An arginine with a long, positively charged side chain stands among the helices of the target, an S23 ribosomal protein from the PVC group. The binder is a nanobody, numbered sequentially along its chain. Structures and binding changes here are a computational model's predictions, not observations.

Target: MTQGYRQLEVWKQGKQIAVQIYRITNGPPWDRDWGLRDQVRRAAVSIPSNIGEGDARGSNRDSIRFFRIALGSLAELETQLEIAQEIGYLPPDQLRQLAVDLQLLGARLGALIRSRSDT

Starting nanobody: EVQLVESGGGLVQAGGSLRLFCAASGFTFSDEIGAWLRQAPGKRREWVALIDEDGDIVYADSVKDRFTISRDNAKNTVSLQMNSLKPEDTAIYFCARSRSILTVLWGQGTQVTVSS

In silico complex, binder last:
């Protein structure tokens, strides 16, 4: 079923982002700023968590609500990563790659929401 | 060696059309997300269109109904047909592929300039 696999692929992408955020934020300078580290990790984990919760729902309306929460967490993470780059915690090249990763995830998640809205 | 080469950029008047091409080596687009991004002067690099491994397509709202992304699996290329071009479409256009996080690769880009 291609619909189920698309939700799985979007979920996998979100999970990969969360894992990479943990790897990126492991060690200096992040280990000296637990506040920002905790915030980016929380936003990153919230993305796949809400995609998975939306997938588990019994109606398209409920699914869309959780997918939109995931989009909100994605925007939050983008903001926090820009802050991190501006204060020197994240190399510019790495932010550029992550920004594209997040943009592509957001586009796919938006397409998923639209497909669920048509039913 | 993984490589992406963009071509087809140039100067065009508003209302005109261009077709961009991206040739890939070292990987197969049919197994990955192919995308076009653009970067206007003073702005962040932003996605424009994507085509995933199943052939599903998503466009940014600003180019929907004007731009068409396509993939030729036999030639291992991705292209972007750009119609009804506007001055705000002026940017360097990058072809990108993505398999997983932090594996995004893009080429050197091709300049598109739309004069009014």
């Amino acid at each position: 079923m291609t619909q189920g696999y698309r939700q799985l692929e979007v979920w996998k992408q979100g999970k990969q982002i969360a894992v990479q955020i943990y790897r990126i934020t492991n060690g200096p300078p992040w280990d000296r700023d637990w506040g920002l580290r905790d915030q980016v990790r929380r936003a990153a984990v919230s993305i796949p968590s809400n995609i998975g919760e939306g997938d588990a729902r019994g109606s398209n309306r409920d699914s869309i609500r959780f997918f939109r929460i995931a989009l909100g967490s994605l925007a939050e993470l983008e903001t926090q990563l820009e802050i991190a780059q501006e204060i020197g915690y994240l190399p510019p090249d790495q932010l550029r790659q992550l920004a594209v990763d997040l943009q592509l995830l957001g586009a796919r998640l938006g397409a998923l929401i639209r497909s669920r809205s048509d039913t | 060696e993984v490589q992406l080469v963009e071509s087809g950029g140039g100067l065009v008047q508003a209302g005109g059309s261009l077709r961009l091409f991206c040739a890939a080596s070292g990987f197969t687009f049919s197994d990955e997300i192919g995308a076009w991004l653009r970067q206007a002067p003073g702005k962040r690099r932003e996605w424009v269109a994507l085509i995933d491994e199943d052939g599903d397509i998503v466009y940014a709202d600003s180019v929907k109904d004007r731009f068409t992304i396509s993939r030729d699996n036999a030639k291992n290329t991705v292209s972007l047909q750009m119609n009804s071009l506007k001055p705000e479409d002026t940017a360097i256009y990058f072809c990108a592929r993505s398999r997983s996080i932090l594996t995004v690769l893009w080429g050197q880009g091709t300049q598109v300039t739309v004069s009014s």

That arginine, R108, initially lies against I33 in the binder's CDR1 loop. Binder framework residues L37 and W106 cover target V100, while CDR3 reaches target Q16, I17, Q20 and D101.

## Variant 1: CDR3

Problem: What does R99T/V104T do to the starting design?

Solution: It ranks better and becomes the current lead. Binder T104 keeps valine's contact with target V100, adds packing on target L104 and hydrogen-bonds to target D101. Threonine's valine-like shape and added hydroxyl plausibly suit this mixed surface, though T99, which grazes target Q13, may contribute.

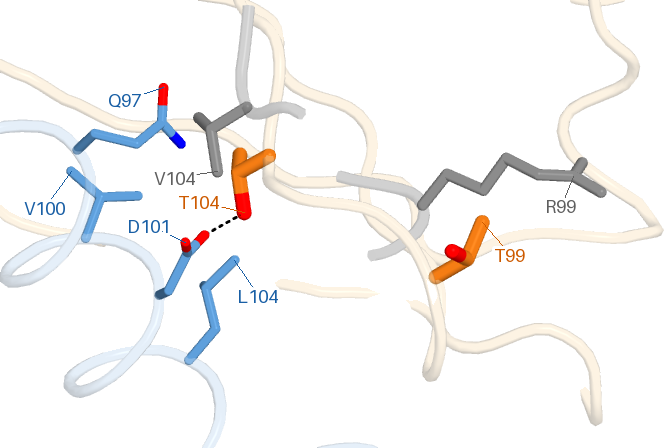
R99T/V104T near target Q97, V100, D101 and L104, with old side chains gray, new ones orange and target residues blue. Throughout, dashed lines are the polar contacts of just the one model drawn; the text goes by what most predictions agree on, which may be fewer bonds.

## Variant 2: CDR3

Problem: How does S100D/I101G compare with the current lead?

Solution: It is predicted to weaken binding. Binder S100 hydrogen-bonds to target E9 and rests against target K12. Aspartate trades this for a salt bridge to K12, perhaps at the cost of repelling E9. Glycine makes only faint contacts and may loosen the loop.

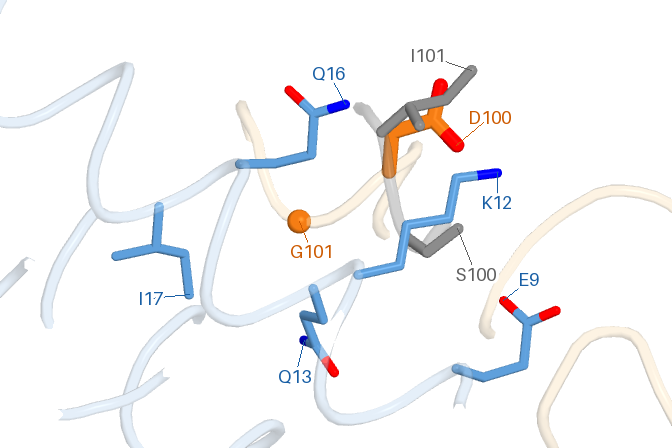
S100D/I101G with target E9, K12, Q13, Q16 and I17.

## Variant 3: CDR3

Problem: What follows from S100E/I101N/T103L?

Solution: The variant ranks far worse. Glutamate replaces the hydroxyl bonded to target E9, and leucine replaces a threonine lying against target Q97. No reliable pose emerges, so the new contacts are unknown.

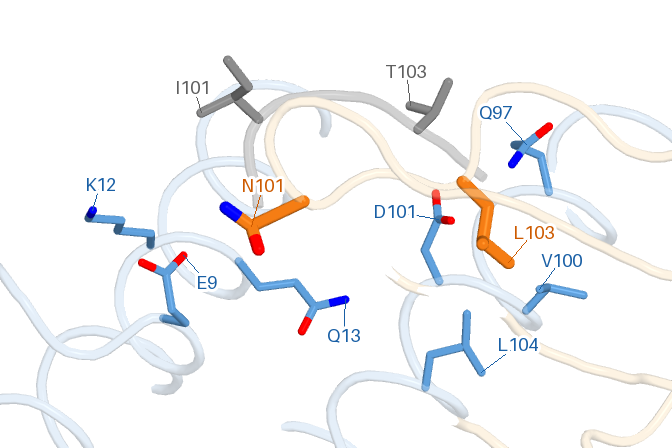
T103L and I101N, laid onto the earlier pose, near target E9, K12, Q13, Q97 and D101.

## Variant 4: CDR2 and CDR3

Problem: How does E53L/S100G/I101T fare?

Solution: It is expected to reduce affinity sharply. Binder E53 sits near the like-charged target E9 but also forms a salt bridge with target R108. Leucine removes both repulsion and attraction, merely brushing target Y5. Glycine gives up serine's hold on target E9 and K12, while T101 remains peripheral.

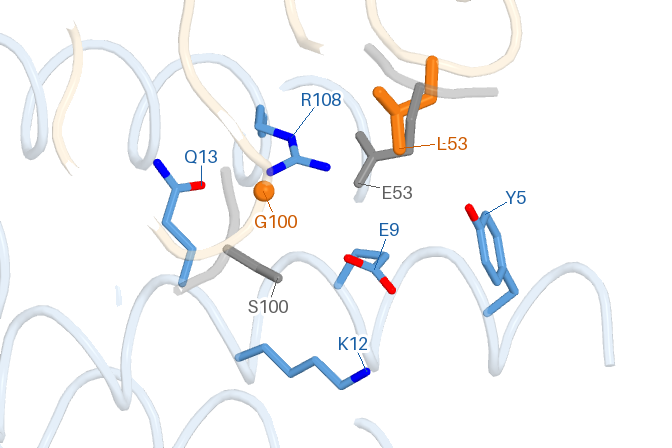
S100G and E53L with target Y5, E9, K12, Q13 and R108.

## Variant 5: CDR2 and CDR3

Problem: What do two tyrosines, L50Y/S100Y, bring?

Solution: Predicted binding is much weaker. Binder L50 lies against target R108, and binder S100 against target K12. Aromatic rings may crowd these places, but the model finds no dependable pose to show it.

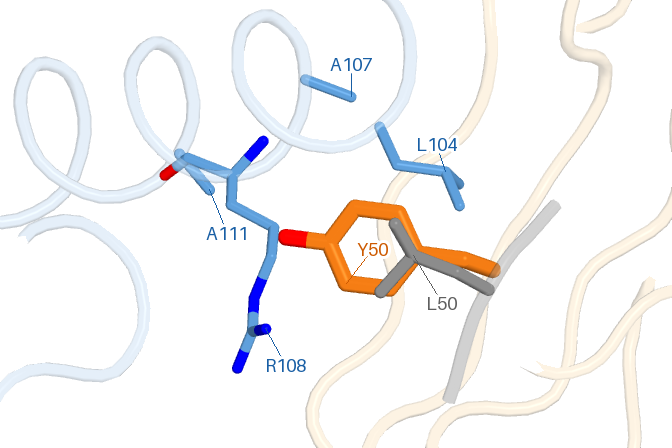
L50Y with target L104, A107, R108 and A111.

## Variant 6: CDR2 and CDR3

Problem: Where does D52T/I101R/T104K rank?

Solution: Far below the current lead. Threonine cannot reproduce binder D52's salt bridge to target R108, and lysine puts a long, charged chain where T104 meets hydrophobic target V100 and L104. Either could matter, as could the arginine; the pose is unresolved.

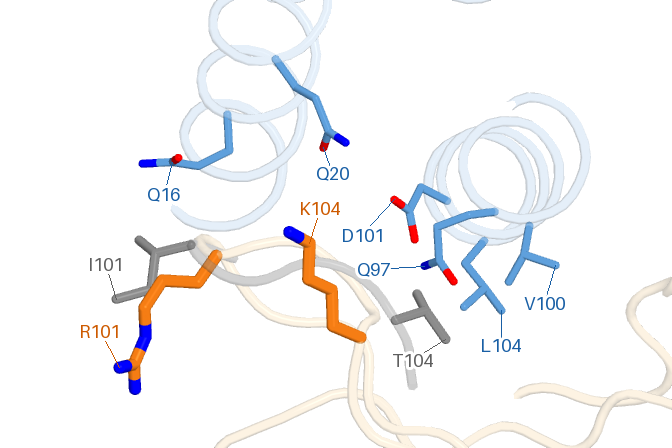
T104K and I101R with target Q16, Q20, Q97, V100, D101 and L104.

## Variant 7: CDR2 and CDR3

Problem: What is the effect of V58S/I101E?

Solution: The ranking is essentially unchanged, and the current lead stays. Serine only skims target A107 and A111, where valine packs, and glutamate, like isoleucine, hardly reaches target Q16. A new salt bridge between binder D56 and target R6 may help offset the lost packing.

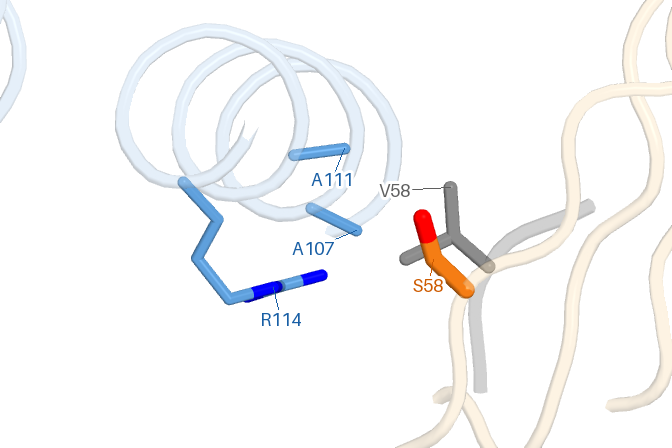
V58S with target A107, A111 and R114.

## Variant 8: CDR2 and CDR3

Problem: How does V58N/S98L/I101V compare?

Solution: It is predicted to weaken binding greatly. Polar asparagine replaces the valine on target A107 and A111, and leucine adds bulk where serine grazes target Q13 and L104. Without a credible pose, the cause stays open.

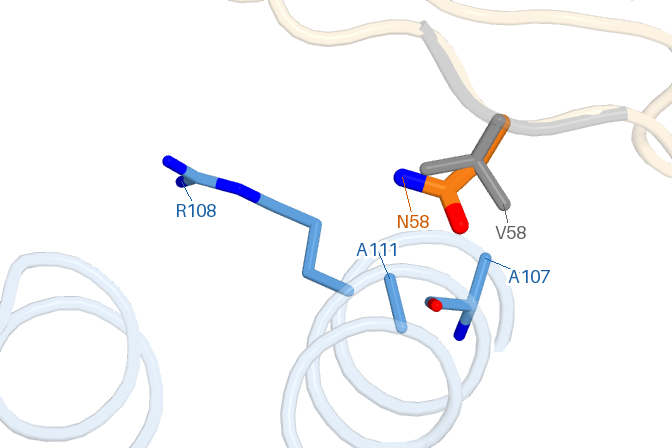
V58N, laid onto the earlier pose, with target A107, R108 and A111.

## Variant 9: CDR2 and CDR3

Problem: What comes of D52T/S98N?

Solution: It ranks much worse. The charge that pairs binder position 52 with target R108 disappears, and asparagine enlarges the side chain near target Q13. The placement is too uncertain to separate their effects.

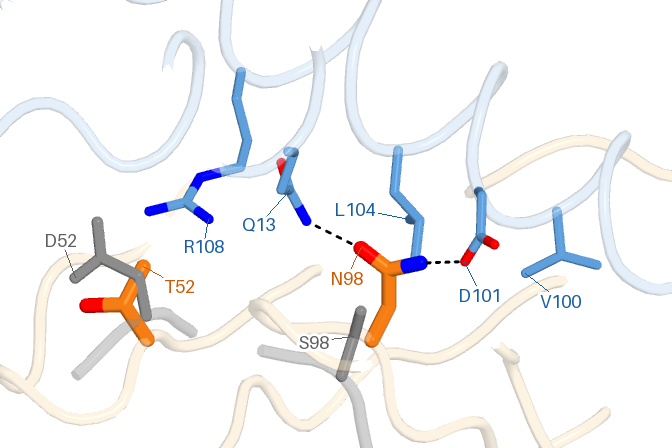
D52T/S98N with target Q13, V100, D101, L104 and R108.

## Variant 10: CDR3

Problem: What happens with T99I/S100G?

Solution: Expected affinity falls steeply. Isoleucine finds no stable partner, and glycine loses serine's contacts with target E9 and K12. The nanobody shifts, breaking binder W47's backbone hydrogen bond to target Q103, which suggests that loop replacements can unsettle the framework's grip.

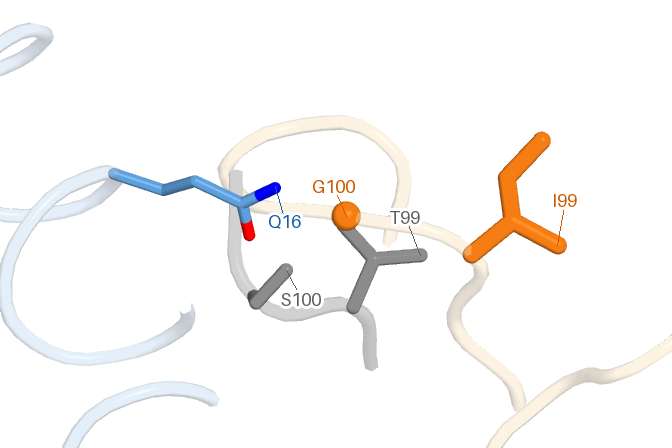
T99I/S100G near target Q16, with the old binder laid onto the new pose.

## Variant 11: CDR2 and CDR3

Problem: How does D52Q/S98W rank?

Solution: It ranks worse. Tryptophan spreads across target Q13, L104, L105 and R108 and hydrogen-bonds to target D101. Glutamine exchanges the salt bridge to R108 for hydrogen bonds with it and target R6. Meanwhile binder S100 leaves target E9 and K12, so the ring may gain its contacts by displacing the loop.

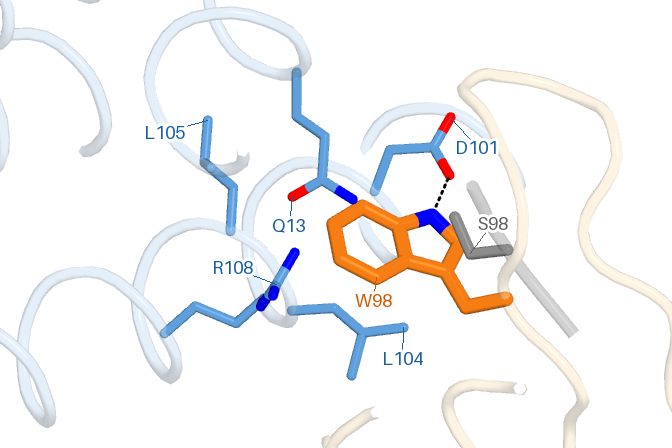
S98W with target Q13, D101, L104, L105 and R108.

## Variant 12: CDR1

Problem: What does D31G/I33L change?

Solution: It is expected to enhance affinity and becomes the current lead. Leucine lies against target R108, as isoleucine does, and binder position 31 has no lasting contact either way. Binder D52 even loses its salt bridge to R108. The contacts do not explain the gain.

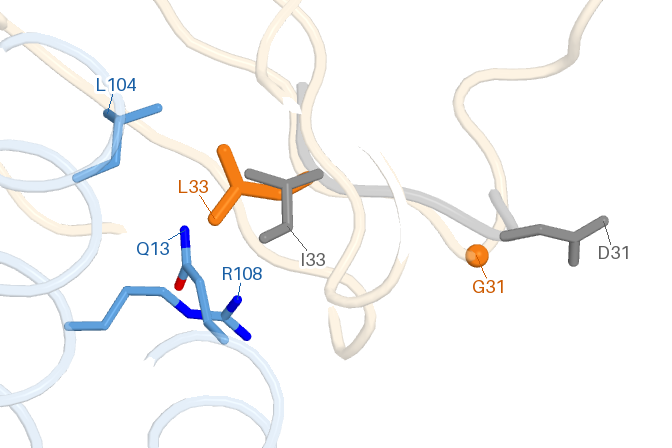
D31G/I33L with target Q13, L104 and R108.

## Variant 13: CDR2 and CDR3

Problem: How does V58R/S100V fare against this lead?

Solution: Binding is predicted to weaken considerably. Arginine settles on target G110 and A111, which offer no countercharge. The new valine packs on target E9, K12 and Q13 but cannot make serine's hydrogen bond. Both may be poor chemical matches despite the extra packing.

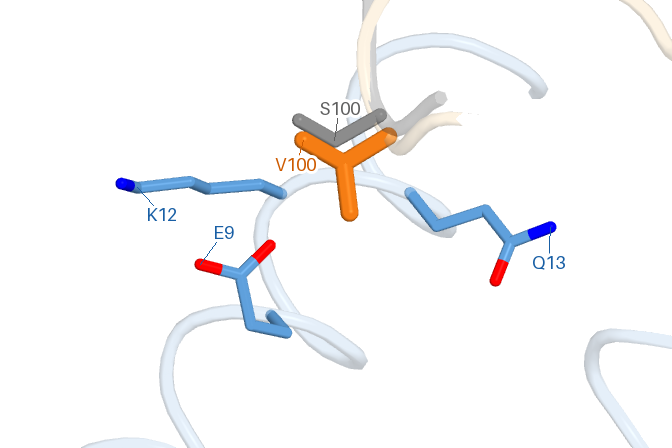
S100V with target E9, K12 and Q13.

## Variant 14: CDR2 and CDR3

Problem: What results from L50Y/S98I/I101T?

Solution: It ranks far worse. Binder L50 and S98 only lightly touch the region around target L104, and both grow larger. No trustworthy pose results, as with the earlier L50Y variant, making tyrosine a suspect without isolating it.

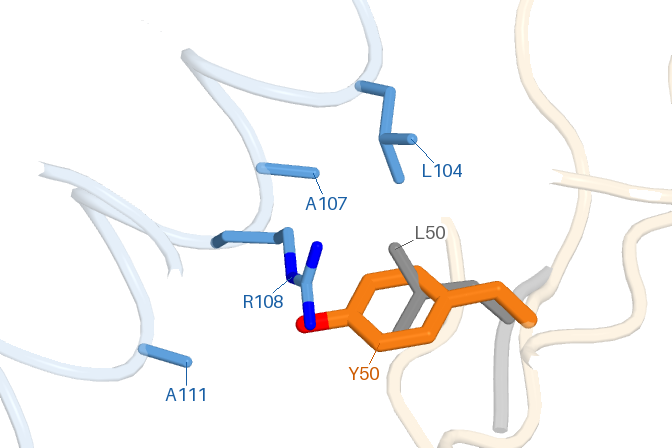
L50Y beside target L104, A107, R108 and A111.

## Variant 15: CDR1 and CDR3

Problem: Where does G34I/S98Q/I101N land?

Solution: It is predicted to strengthen binding and becomes the current lead. Where serine makes only glancing contact, binder Q98 hydrogen-bonds to target Q13 and D101. Its slender reach and amide tip plausibly suit this gap. Binder I34 has no steady contact and N101 just brushes target Q16, but either could help shape its loop.

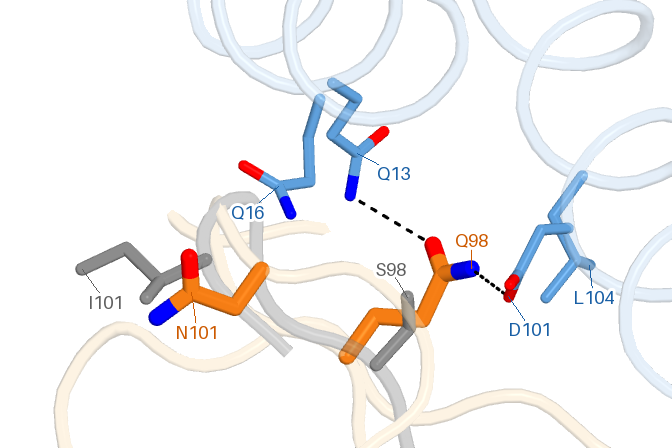
S98Q and I101N with target Q13, Q16, D101 and L104.

## Variant 16: CDR3

Problem: What does S100N/T103L do?

Solution: It ranks far below the current lead. Asparagine hydrogen-bonds to target Q16 in place of serine's packing on target K12. Leucine reaches target V100 and L104, where threonine has no steady contact. However, binder Q98 loses its bonds to target Q13 and D101, suggesting a costly loop rearrangement.

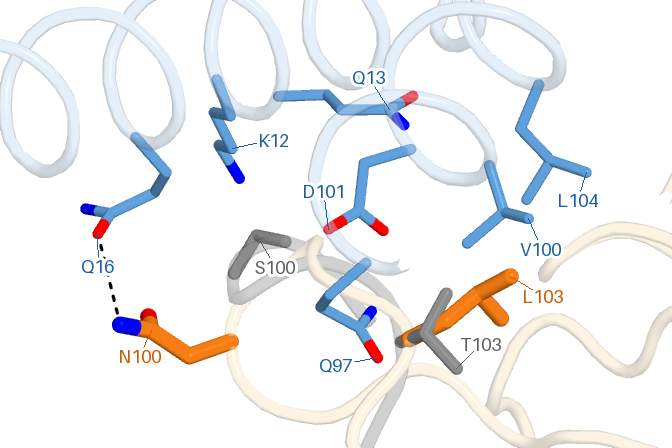
S100N/T103L with target K12, Q13, Q16, Q97, V100, D101 and L104.

## What the target favors

The best design is variant 15, carrying D31G/I33L/G34I/S98Q/R99T/I101N/V104T. It ranks far better than the start, and its predicted interface is confident.

Final nanobody: EVQLVESGGGLVQAGGSLRLFCAASGFTFSGELIAWLRQAPGKRREWVALIDEDGDIVYADSVKDRFTISRDNAKNTVSLQMNSLKPEDTAIYFCARQTSNLTTLWGQGTQVTVSS

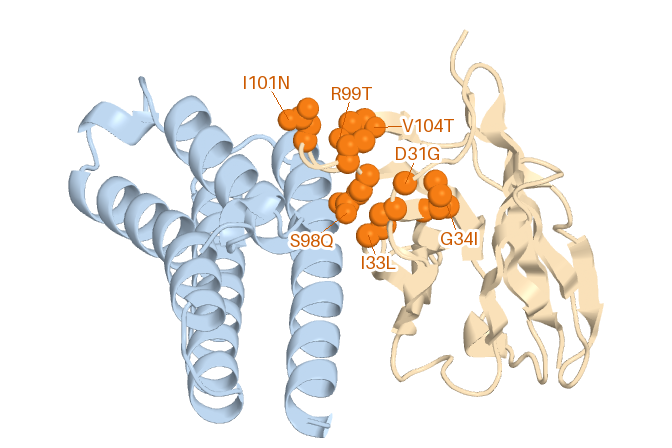
The final complex, target pale blue and binder pale orange, with side chains that differ from the start as orange spheres.

The predictions favor a hydrophobic face, binder L37, W47 and W106, over target V100, L104 and A107. Around it, binder R44 pairs with target E82, while leucine at binder 33 and an acid at 53 meet target R108.

In CDR3, they favor glutamine at 98 linking target Q13 and D101, threonine at 99 with its backbone bonded to Q13, and leucine at 102 against target Q16 and I17. Small, polar serine is preferred at binder 100: every variant replacing it ranks worse, though each carries other replacements.

With the same caveat, the predictions discourage tyrosine at binder 50, threonine at 52, leucine at 103 and large hydrophobic residues at 98. Added contacts appear to be a poor trade when they disturb CDR3's existing hydrogen bonds.